Designing an antibody Fv against an acylphosphatase

This site on a Lactobacillaceae acylphosphatase mixes two kinds of chemistry. A helix presents greasy side chains next to an arginine, while the flanking loops, rich in glycine or proline, expose polar backbone. A binder that covers this surface displaces water from both. Every structure and outcome here is computed, and none has been confirmed by experiment.

Target sequence: MITNEIIVHGLVQGVGFRFMTKLVADQLHVFGTVENLANGDVRIVAQADSETMTHFLTKIKASPSPSGHVETMQVRELTDVQPLHSFRVTG

Starting Fv: VH: EVKLEESGGGLVQPGGSMKLSCVASGFDFSKYFMNWVRQSPEKGLEWVAEIRTKLQNYGTHYAESVKGRFTISRDDSKSSVYLQMNNLRPEDTGIYYCTRQEDSLLLYWGQGTLVTVSA VL: DIVLTQSPASLAVSLGQRATISCRASESVDFGGFNLLNWFQQKPGQPPKLLIYSAKYLLSGVPARFSGSGSGTDFSLNIHPMEEDDIAMYFCQQVLKMPPTFGGGTKLEIK

Predicted complex (target, then binder):
């Protein structure tokens, strides 16, 4: 189990990005959260096994929404994170 | 409670102009794309225009049938979105709704304002 | 533009029975395994209200008697059992391509 923080920059707010991210996460069985940041970025916390994480990041980089566009994506591993059991849109 | 309230509709001659307003309350208006959607018995529901937020440079998009004649605008300090309609045609007749876009979904709609374009 | 064709234009259903409304898209509305087709309900004198998004997902607060199905170009809205509160117009909408487009609507009545 890996937990990553992913900061997504691009056309990612107001275009269904968070909503489709949740649908993708649920389909792949990824747990975590997604929220809009004040600067226009989207923050994702994702927890999954290594193979699932790679698939999830690939889908996010390609944009889960047809109206969205990902310019950059910063991925940082988080430590000391408790097991998660759902994926939620938090902000 | 999210509320959207349209105004400014009425009777207008072909070739005339009209400006619709929509006042929003109950949410942070500046964070949401706003849309106009119209409805007529002949054509049903038609998307008309979208205006984006400050973060997207207030970008706008229009249905081909209204491009060049209609202008969508917003004033975030007044929580308001507007639709300036010029060179109106009988086929522009309908009920005009403002809607709040949330994640590509039109979850909240106003009650609508009737525009009638008739000689 | 993606054209959405609804059928039937009008439907009368007895209380407690199943109502089925079809929507056919002129091209696929699939994106990444999700079908970007929504269903709206409109009661007389009211604006449209979103019921179902992405073909099959009910919005919170929508009764479980509503369900959506289909993929690609062919979609259905089902209401079972039919209740008086369900008398309305129903519209499908696609949001895959700009401009977003709506179906022509289906009027649902009690028989």
């Amino acid at each position: 189990m890996i937990t990553n923080e992913i900061i997504v920059h691009g056309l990612v707010q107001g275009v269904g990005f968070r909503f489709m991210t949740k649908l993708v996460a649920d389909q792949l069985h990824v747990f975590g959260t997604v929220e809009n940041l004040a600067n226009g970025d989207v923050r994702i916390v994702a927890q999954a096994d290594s193979e699932t994480m790679t698939h999830f990041l690939t889908k996010i980089k390609a944009s889960p929404s047809p109206s969205g566009h990902v310019e950059t994506m910063q991925v940082r591993e988080l430590t000391d994170v408790q097991p998660l059991h759902s994926f939620r849109v938090t902000g | 409670e999210v509320k959207l309230e349209e105004s400014g509709g009425g009777l207008v001659q072909p070739g005339g102009s009209m400006k619709l307003s929509c006042v929003a309350s109950g949410f942070d208006f500046s964070k949401y794309f706003m849309n106009w959607v119209r409805q007529s018995p002949e054509k049903g529901l038609e998307w008309v225009a979208e205006i984006r937020t400050k973060l997207q440079n207030y970008g706008t998009h229009y249905a081909e049938s209204v491009k060049g004649r209609f202008t969508i605008s917003r004033d975030d300090s007044k929580s308001s979105v507007y639709l300036q309609m010029n060179n109106l045609r009988p086929e522009d007749t309908g009920i005009y709704y403002c809607t709040r876009q949330e994640d590509s979904l039109l979850l909240y709609w106003g009650q609508g304002t009737l525009v009638t374009v008739s000689a | 533009d993606i054209v959405l064709t609804q059928s039937p234009a009008s439907l009368a259903v007895s209380l407690g029975q199943r109502a089925t409304i079809s929507c056919r898209a002129s091209e696929s509305v699939d994106f990444g395994g999700f079908n970007l087709l929504n269903w709206f309900q409109q009661k007389p004198g009211q604006p449209p209200k979103l019921l179902i998004y992405s073909a099959k997902y009910l919005l919170s607060g929508v009764p479980a008697r509503f369900s959506g199905s289909g993929s690609g170009t062919d979609f259905s809205l089902n209401i079972h059992p039919m209740e008086e509160d369900d008398i309305a117009m129903y519209f499908c909408q696609q949001v895959l391509k700009m401009p977003p487009t709506f179906g022509g609507g289906t009027k649902l009545e009690i028989k």

Binder residues carry H: for the heavy chain or L: for the light, and target residues have no prefix. Numbering is sequential along each chain and follows no antibody scheme.

The first design makes L:F31Y in CDR-L1, where the phenylalanine lies against Pro64, Ser65 and Pro66. The mutation improves predicted binding, and this becomes the best design so far. Tyrosine keeps the packing and adds a hydrogen bond to the Ser63 backbone, while the L:Gly32 backbone gains one to Lys59. The hydroxyl probably helps by satisfying exposed backbone without sacrificing the ring.

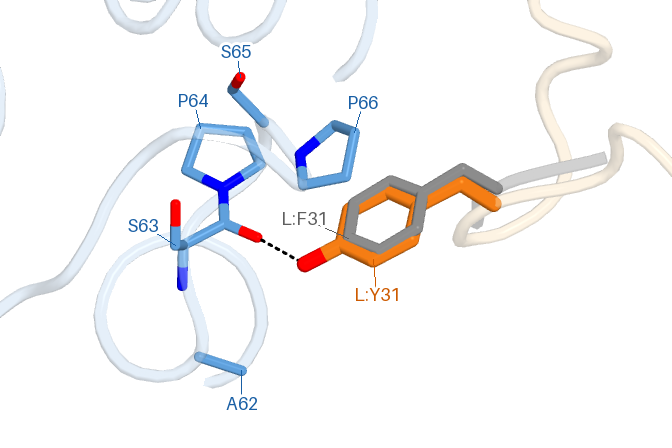
L:F31Y beside Ala62 to Pro66, with the old side chain gray, the new one orange and target residues blue. In every panel, a dashed line is a polar contact in that particular model; the text goes by what most predictions agree on, which may be fewer bonds.

Next come H:F33K, L:Y31F and L:S54Q. H:Phe33 in CDR-H1 rests on Gly14, L:Tyr31 holds the proline loop, and L:Ser54 in CDR-L2 grazes Phe19 and Leu23. Predicted binding moves sharply downward, and the set is dropped. No reliable pose emerges, so contacts cannot tell us which mutation is responsible.

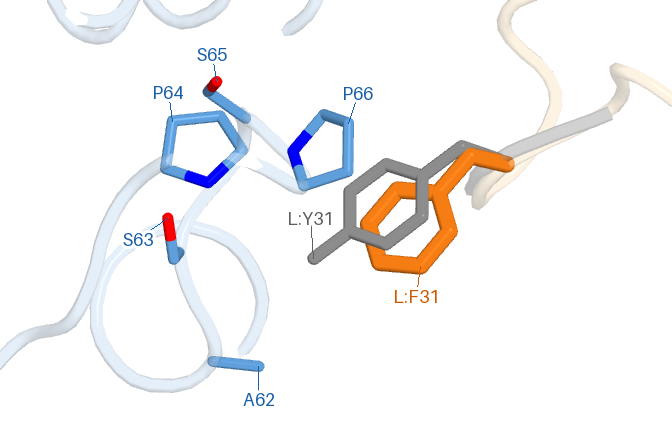
L:Y31F laid onto the earlier design's pose, beside Ala62 to Pro66.

H:Q56Y replaces a CDR-H2 glutamine that only brushes Leu11 and Gln13. The binder is predicted to be neither tighter nor looser, so glutamine stays. The tyrosine packs against both residues and hydrogen-bonds to the backbone of Val12 and Gln13. The contacts do not explain why this brings no gain.

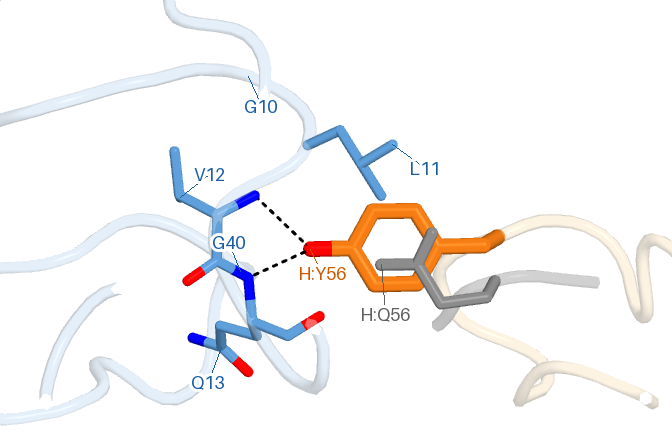
H:Q56Y with Gly10 to Gln13 and Gly40.

H:R52V is paired with L:Y53F. The CDR-H2 arginine just reaches Leu11, and the framework tyrosine sits against Phe19 and Leu23. The result is a predicted loss relative to the best design so far, and neither is kept. Valine finds no consistent partner, and phenylalanine retains Phe19 but loses Leu23. Either trimmed side chain could account for the loss.

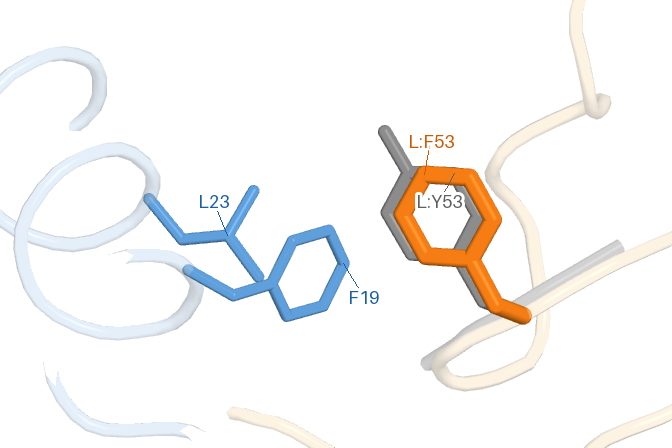
L:Y53F with Phe19 and Leu23.

L:L96V shortens a CDR-L3 leucine that leans on Pro66. The mutation is essentially neutral for predicted binding and is not carried forward. Valine hardly reaches the proline, and H:Asp103 loses its packing against Gly16, which suggests that neither contact contributes much.

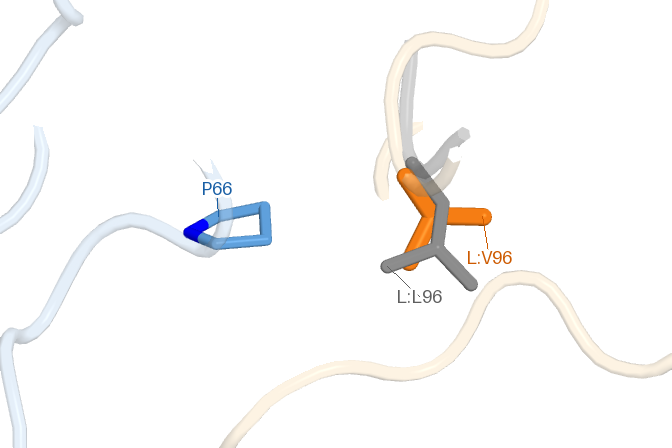
L:L96V next to Pro66.

H:F33I and H:S104R change the ring over Gly14 and a CDR-H3 serine that hydrogen-bonds to the Val15 backbone. Together they impair predicted binding and are set aside. Isoleucine still covers Gly14, and arginine bonds to Ser67 instead of Val15. Elsewhere, H:Gln56 gains a hydrogen bond to the Gln13 backbone and H:Glu102 a salt bridge with Arg18. These polar contacts may not repay the loss of the ring or of the serine's bond.

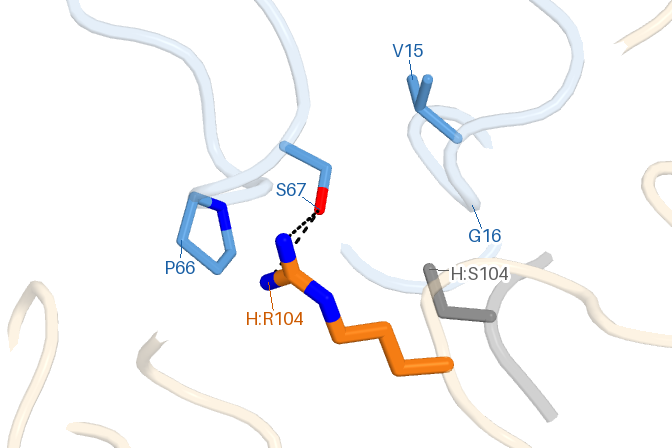
H:S104R with Val15, Gly16, Pro66 and Ser67.

Another design combines H:S104H, L:Y31F and L:L96F, altering the serine at Val15, the tyrosine on the proline loop and the leucine at Pro66. Computed binding falls steeply, and all three are discarded. The complex is too uncertain to read. Two added rings might crowd the interface, but the tyrosine hydroxyl disappears at the same time.

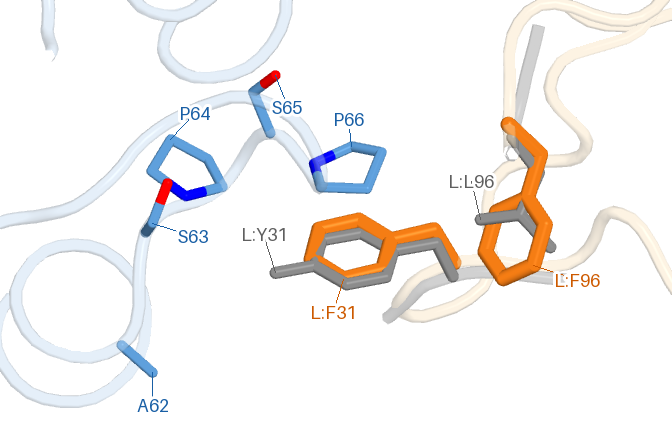
L:Y31F and L:L96F with Ala62 to Pro66.

H:Q56N, H:D103W and L:G32D arrive together. The glutamine skims Leu11 and Gln13, and the glycine backbone bonds to Lys59. H:Asp103, in CDR-H3, forms a salt bridge with Arg18 and packs against Gly16 and Phe19. The binder is predicted to be far looser, and the design is dropped. It has no dependable pose, so the missing salt bridge is only one plausible cause, alongside the tryptophan's bulk and the lost glycine flexibility.

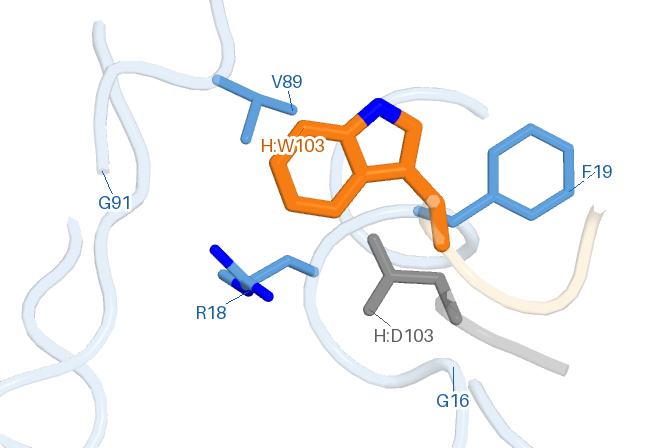
H:D103W with Gly16, Arg18, Phe19, Val89 and Gly91.

H:Q101K and L:L36M replace a CDR-H3 glutamine now in marginal contact with Gly14 and a CDR-L1 leucine seated against Met20 and Pro66. The result is a predicted gain, and both enter the best design so far. Lysine makes no lasting target contact, methionine keeps the leucine's partners, and H:Asp103 loses its packing against Gly16. The flexible methionine may fit more comfortably, but the contacts show no clear cause and neither mutation is tested alone.

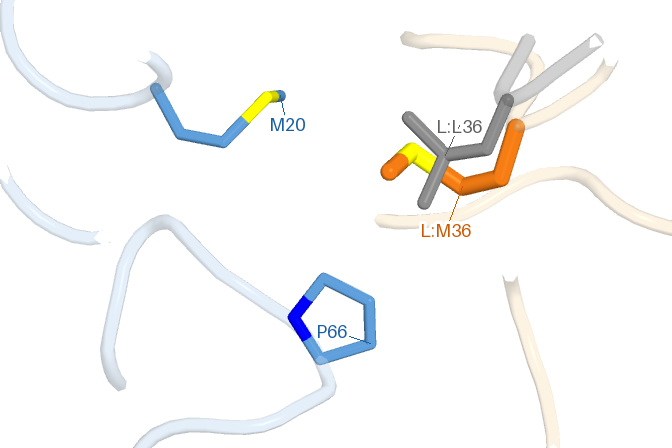
L:L36M with Met20 and Pro66.

The next set is H:D103V, L:F34Y and L:L96N. The aspartate engages Arg18 and Phe19, the leucine meets Pro66, and L:Phe34 in CDR-L1 lies across Met20, Leu23, Val24 and Gln27. The combination greatly hinders predicted binding and is not retained. Without a trustworthy pose, we can only suspect the lost charge pair or the added polarity at greasy contacts.

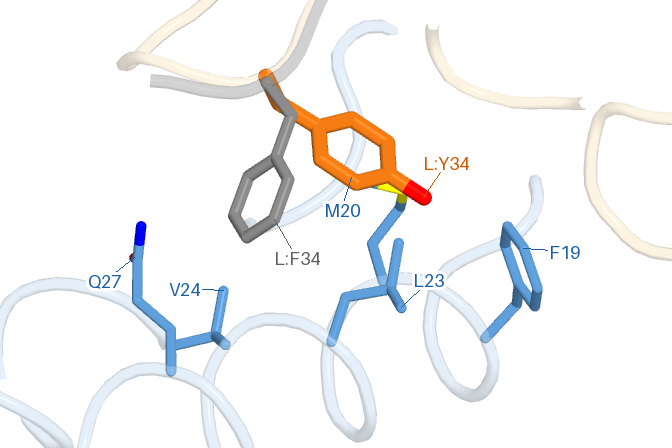
L:F34Y laid onto the earlier design's pose, with Phe19, Met20, Leu23, Val24 and Gln27.

H:S104I removes a serine that now hydrogen-bonds to the backbone of Val15 and Gly16. It has no appreciable effect on predicted binding, so serine remains. Isoleucine packs against Phe19, and H:Asp103 recovers its contact with Gly16. Nonpolar packing seems to compensate for the lost hydrogen bonds.

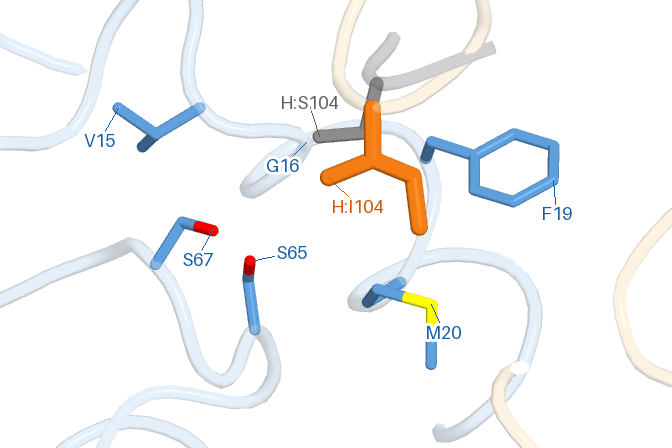
H:S104I with Val15, Gly16, Phe19, Met20, Ser65 and Ser67.

L:Y31F is then made alone. At this stage the tyrosine covers Pro64 to Pro66 and bonds to the backbone of Ala62, Ser63 and Ser65. Predicted binding goes down, and tyrosine is kept. Phenylalanine preserves the packing but none of those bonds, which points again to the hydroxyl as the useful difference.

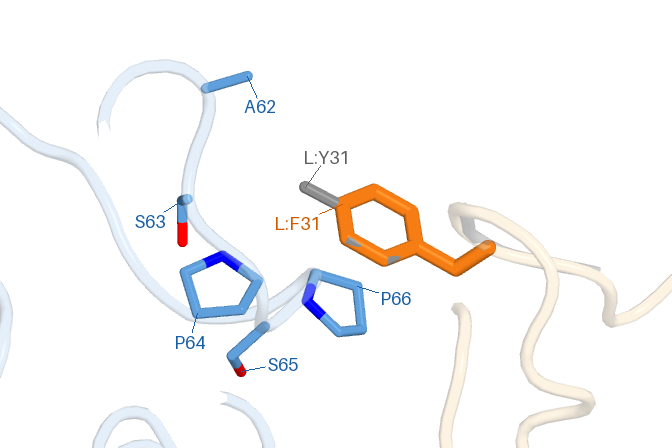
L:Y31F beside Ala62 to Pro66.

H:L55R comes with H:D103A. The CDR-H2 leucine sits at the fringe of Gln13, Ala38, Asn39 and Gly40, while the aspartate pairs with Arg18 and touches Phe19. The model predicts a looser binder, and both mutations are left behind. Arginine bonds to the backbone of Ala38 and Asn39 and rests on Gly40. Alanine keeps Phe19 but cannot form the salt bridge, and L:Tyr31 slips off Pro64. The lost charge pair may outweigh the new bonds, although this design does not isolate it.

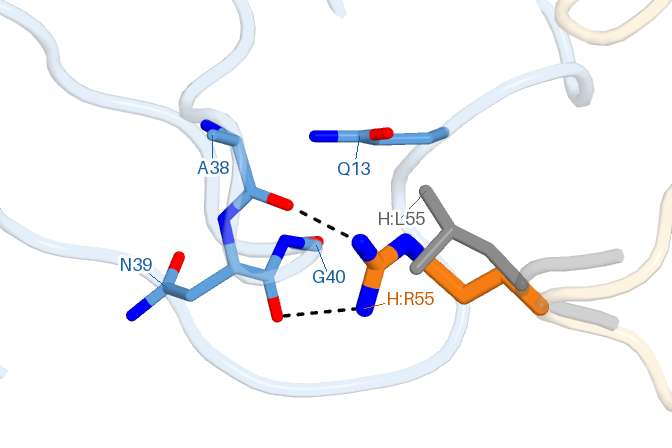
H:L55R with Gln13, Ala38, Asn39 and Gly40.

H:Q56Y returns alongside L:S54T and L:L96K. The glutamine lightly touches Leu11 and Gln13, the serine grazes Phe19 and Leu23, and the leucine packs against Pro66. The result is a gain in predicted binding, and all three join the best design so far. Tyrosine lies on Leu11 and Gln13 and bonds to the backbone of Gly10, Val12 and Gln13. Threonine packs against Leu23, while lysine scarcely reaches Pro66. H:Arg52, H:Leu55 and H:Asp103 also settle onto Leu11, Gly40 and Gly16, respectively. Because H:Q56Y alone is neutral in the earlier background, the gain may depend on its companions or on the mutations adopted since.

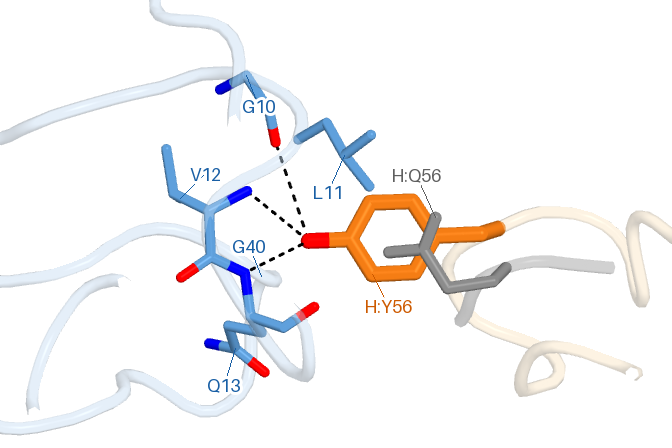
H:Q56Y beside Gly10 to Gln13 and Gly40.

L:Y31N, L:F34R and L:Y53F alter three aromatics, which sit on the proline loop, the helix face from Met20 to Gln27, and Phe19, respectively. They severely hinder predicted binding and are not adopted. The binder cannot be placed with confidence. Losing the ring on the prolines and putting a charge against a greasy helix are both plausible causes.

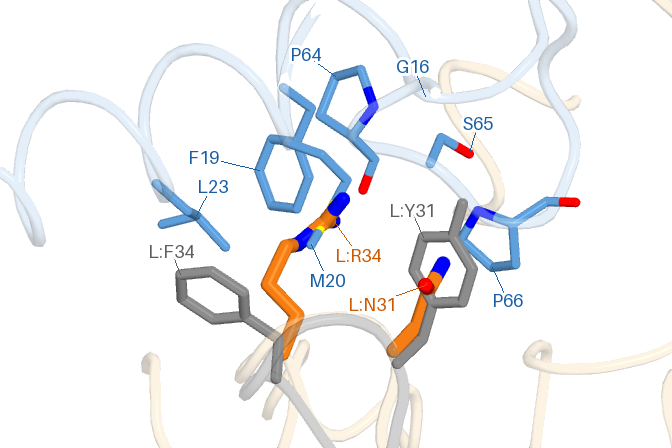
L:F34R and L:Y31N with Gly16, Phe19, Met20, Leu23 and Pro64 to Pro66.

H:S104R is combined with L:Y31E. The serine now only skirts Gly14 to Gly16, while the tyrosine covers Pro64 to Pro66 and bonds to the Ala62 and Ser63 backbone. The pair strongly impairs predicted binding and is dropped. No credible pose is available. Glutamate has no ring and cannot normally donate a hydrogen bond to a backbone carbonyl, which may matter, but the arginine could share the blame.

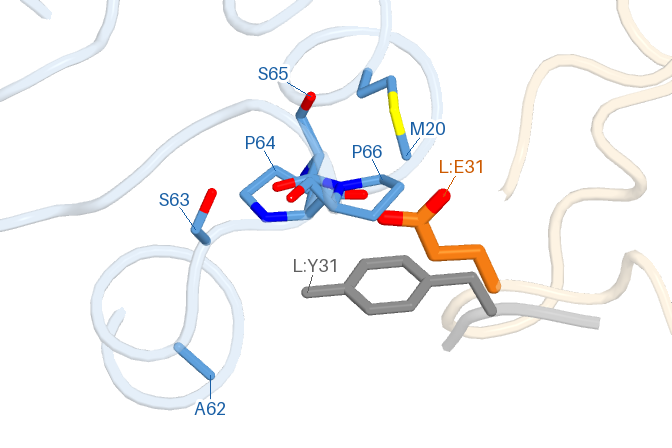
L:Y31E with Met20 and Ala62 to Pro66.

The best design overall carries H:Q56Y, H:Q101K, L:F31Y, L:L36M, L:S54T and L:L96K. It is predicted to bind far better than the start, with a confidently modelled interface.

Final sequence: VH: EVKLEESGGGLVQPGGSMKLSCVASGFDFSKYFMNWVRQSPEKGLEWVAEIRTKLYNYGTHYAESVKGRFTISRDDSKSSVYLQMNNLRPEDTGIYYCTRKEDSLLLYWGQGTLVTVSA VL: DIVLTQSPASLAVSLGQRATISCRASESVDYGGFNMLNWFQQKPGQPPKLLIYTAKYLLSGVPARFSGSGSGTDFSLNIHPMEEDDIAMYFCQQVKKMPPTFGGGTKLEIK

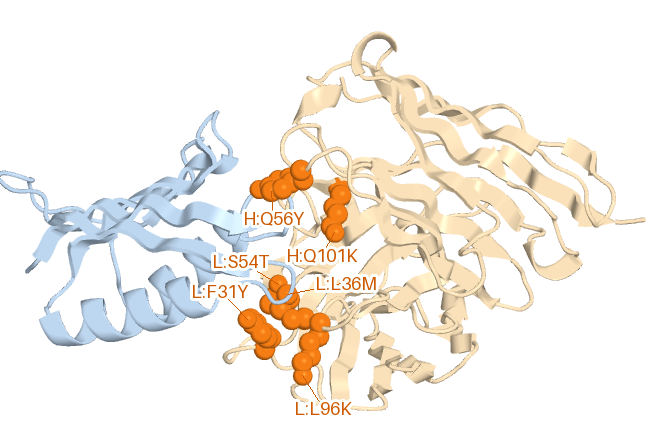
The whole final complex, with the target pale blue, the binder pale orange and side chains that differ from the start as orange spheres.

The predictions favor a binder that covers the nonpolar surface and hydrogen-bonds to the backbone beside it. The clearest case is L:Tyr31, whose ring lies on the proline loop and whose hydroxyl is supported by single mutations in both directions. Along the helix, the favored design uses aromatic or nonpolar groups from L:Phe34, L:Met36, L:Tyr53, L:Thr54, L:Tyr57 and H:Leu105 to cover Phe19, Met20 and Leu23. It also keeps the acidic H:Asp103 opposite Arg18, H:Phe33 over Gly14 and the L:Gly32 backbone by Lys59, and it lays H:Tyr56 along Gly10 to Gln13. Support for these positions is weaker, since it comes from modelled contacts and combined mutations.

There is some latitude at L:96, where valine is tolerated and the best design has lysine, and at H:104, which accepts serine or isoleucine. The predictions disfavor removing the L:Tyr31 hydroxyl, as well as every combination tried that replaces H:Asp103, H:Phe33, L:Phe34 or L:Tyr53, or puts arginine or histidine at H:104. Extra contacts alone do not reliably improve predicted binding, especially when they come at the expense of existing ones.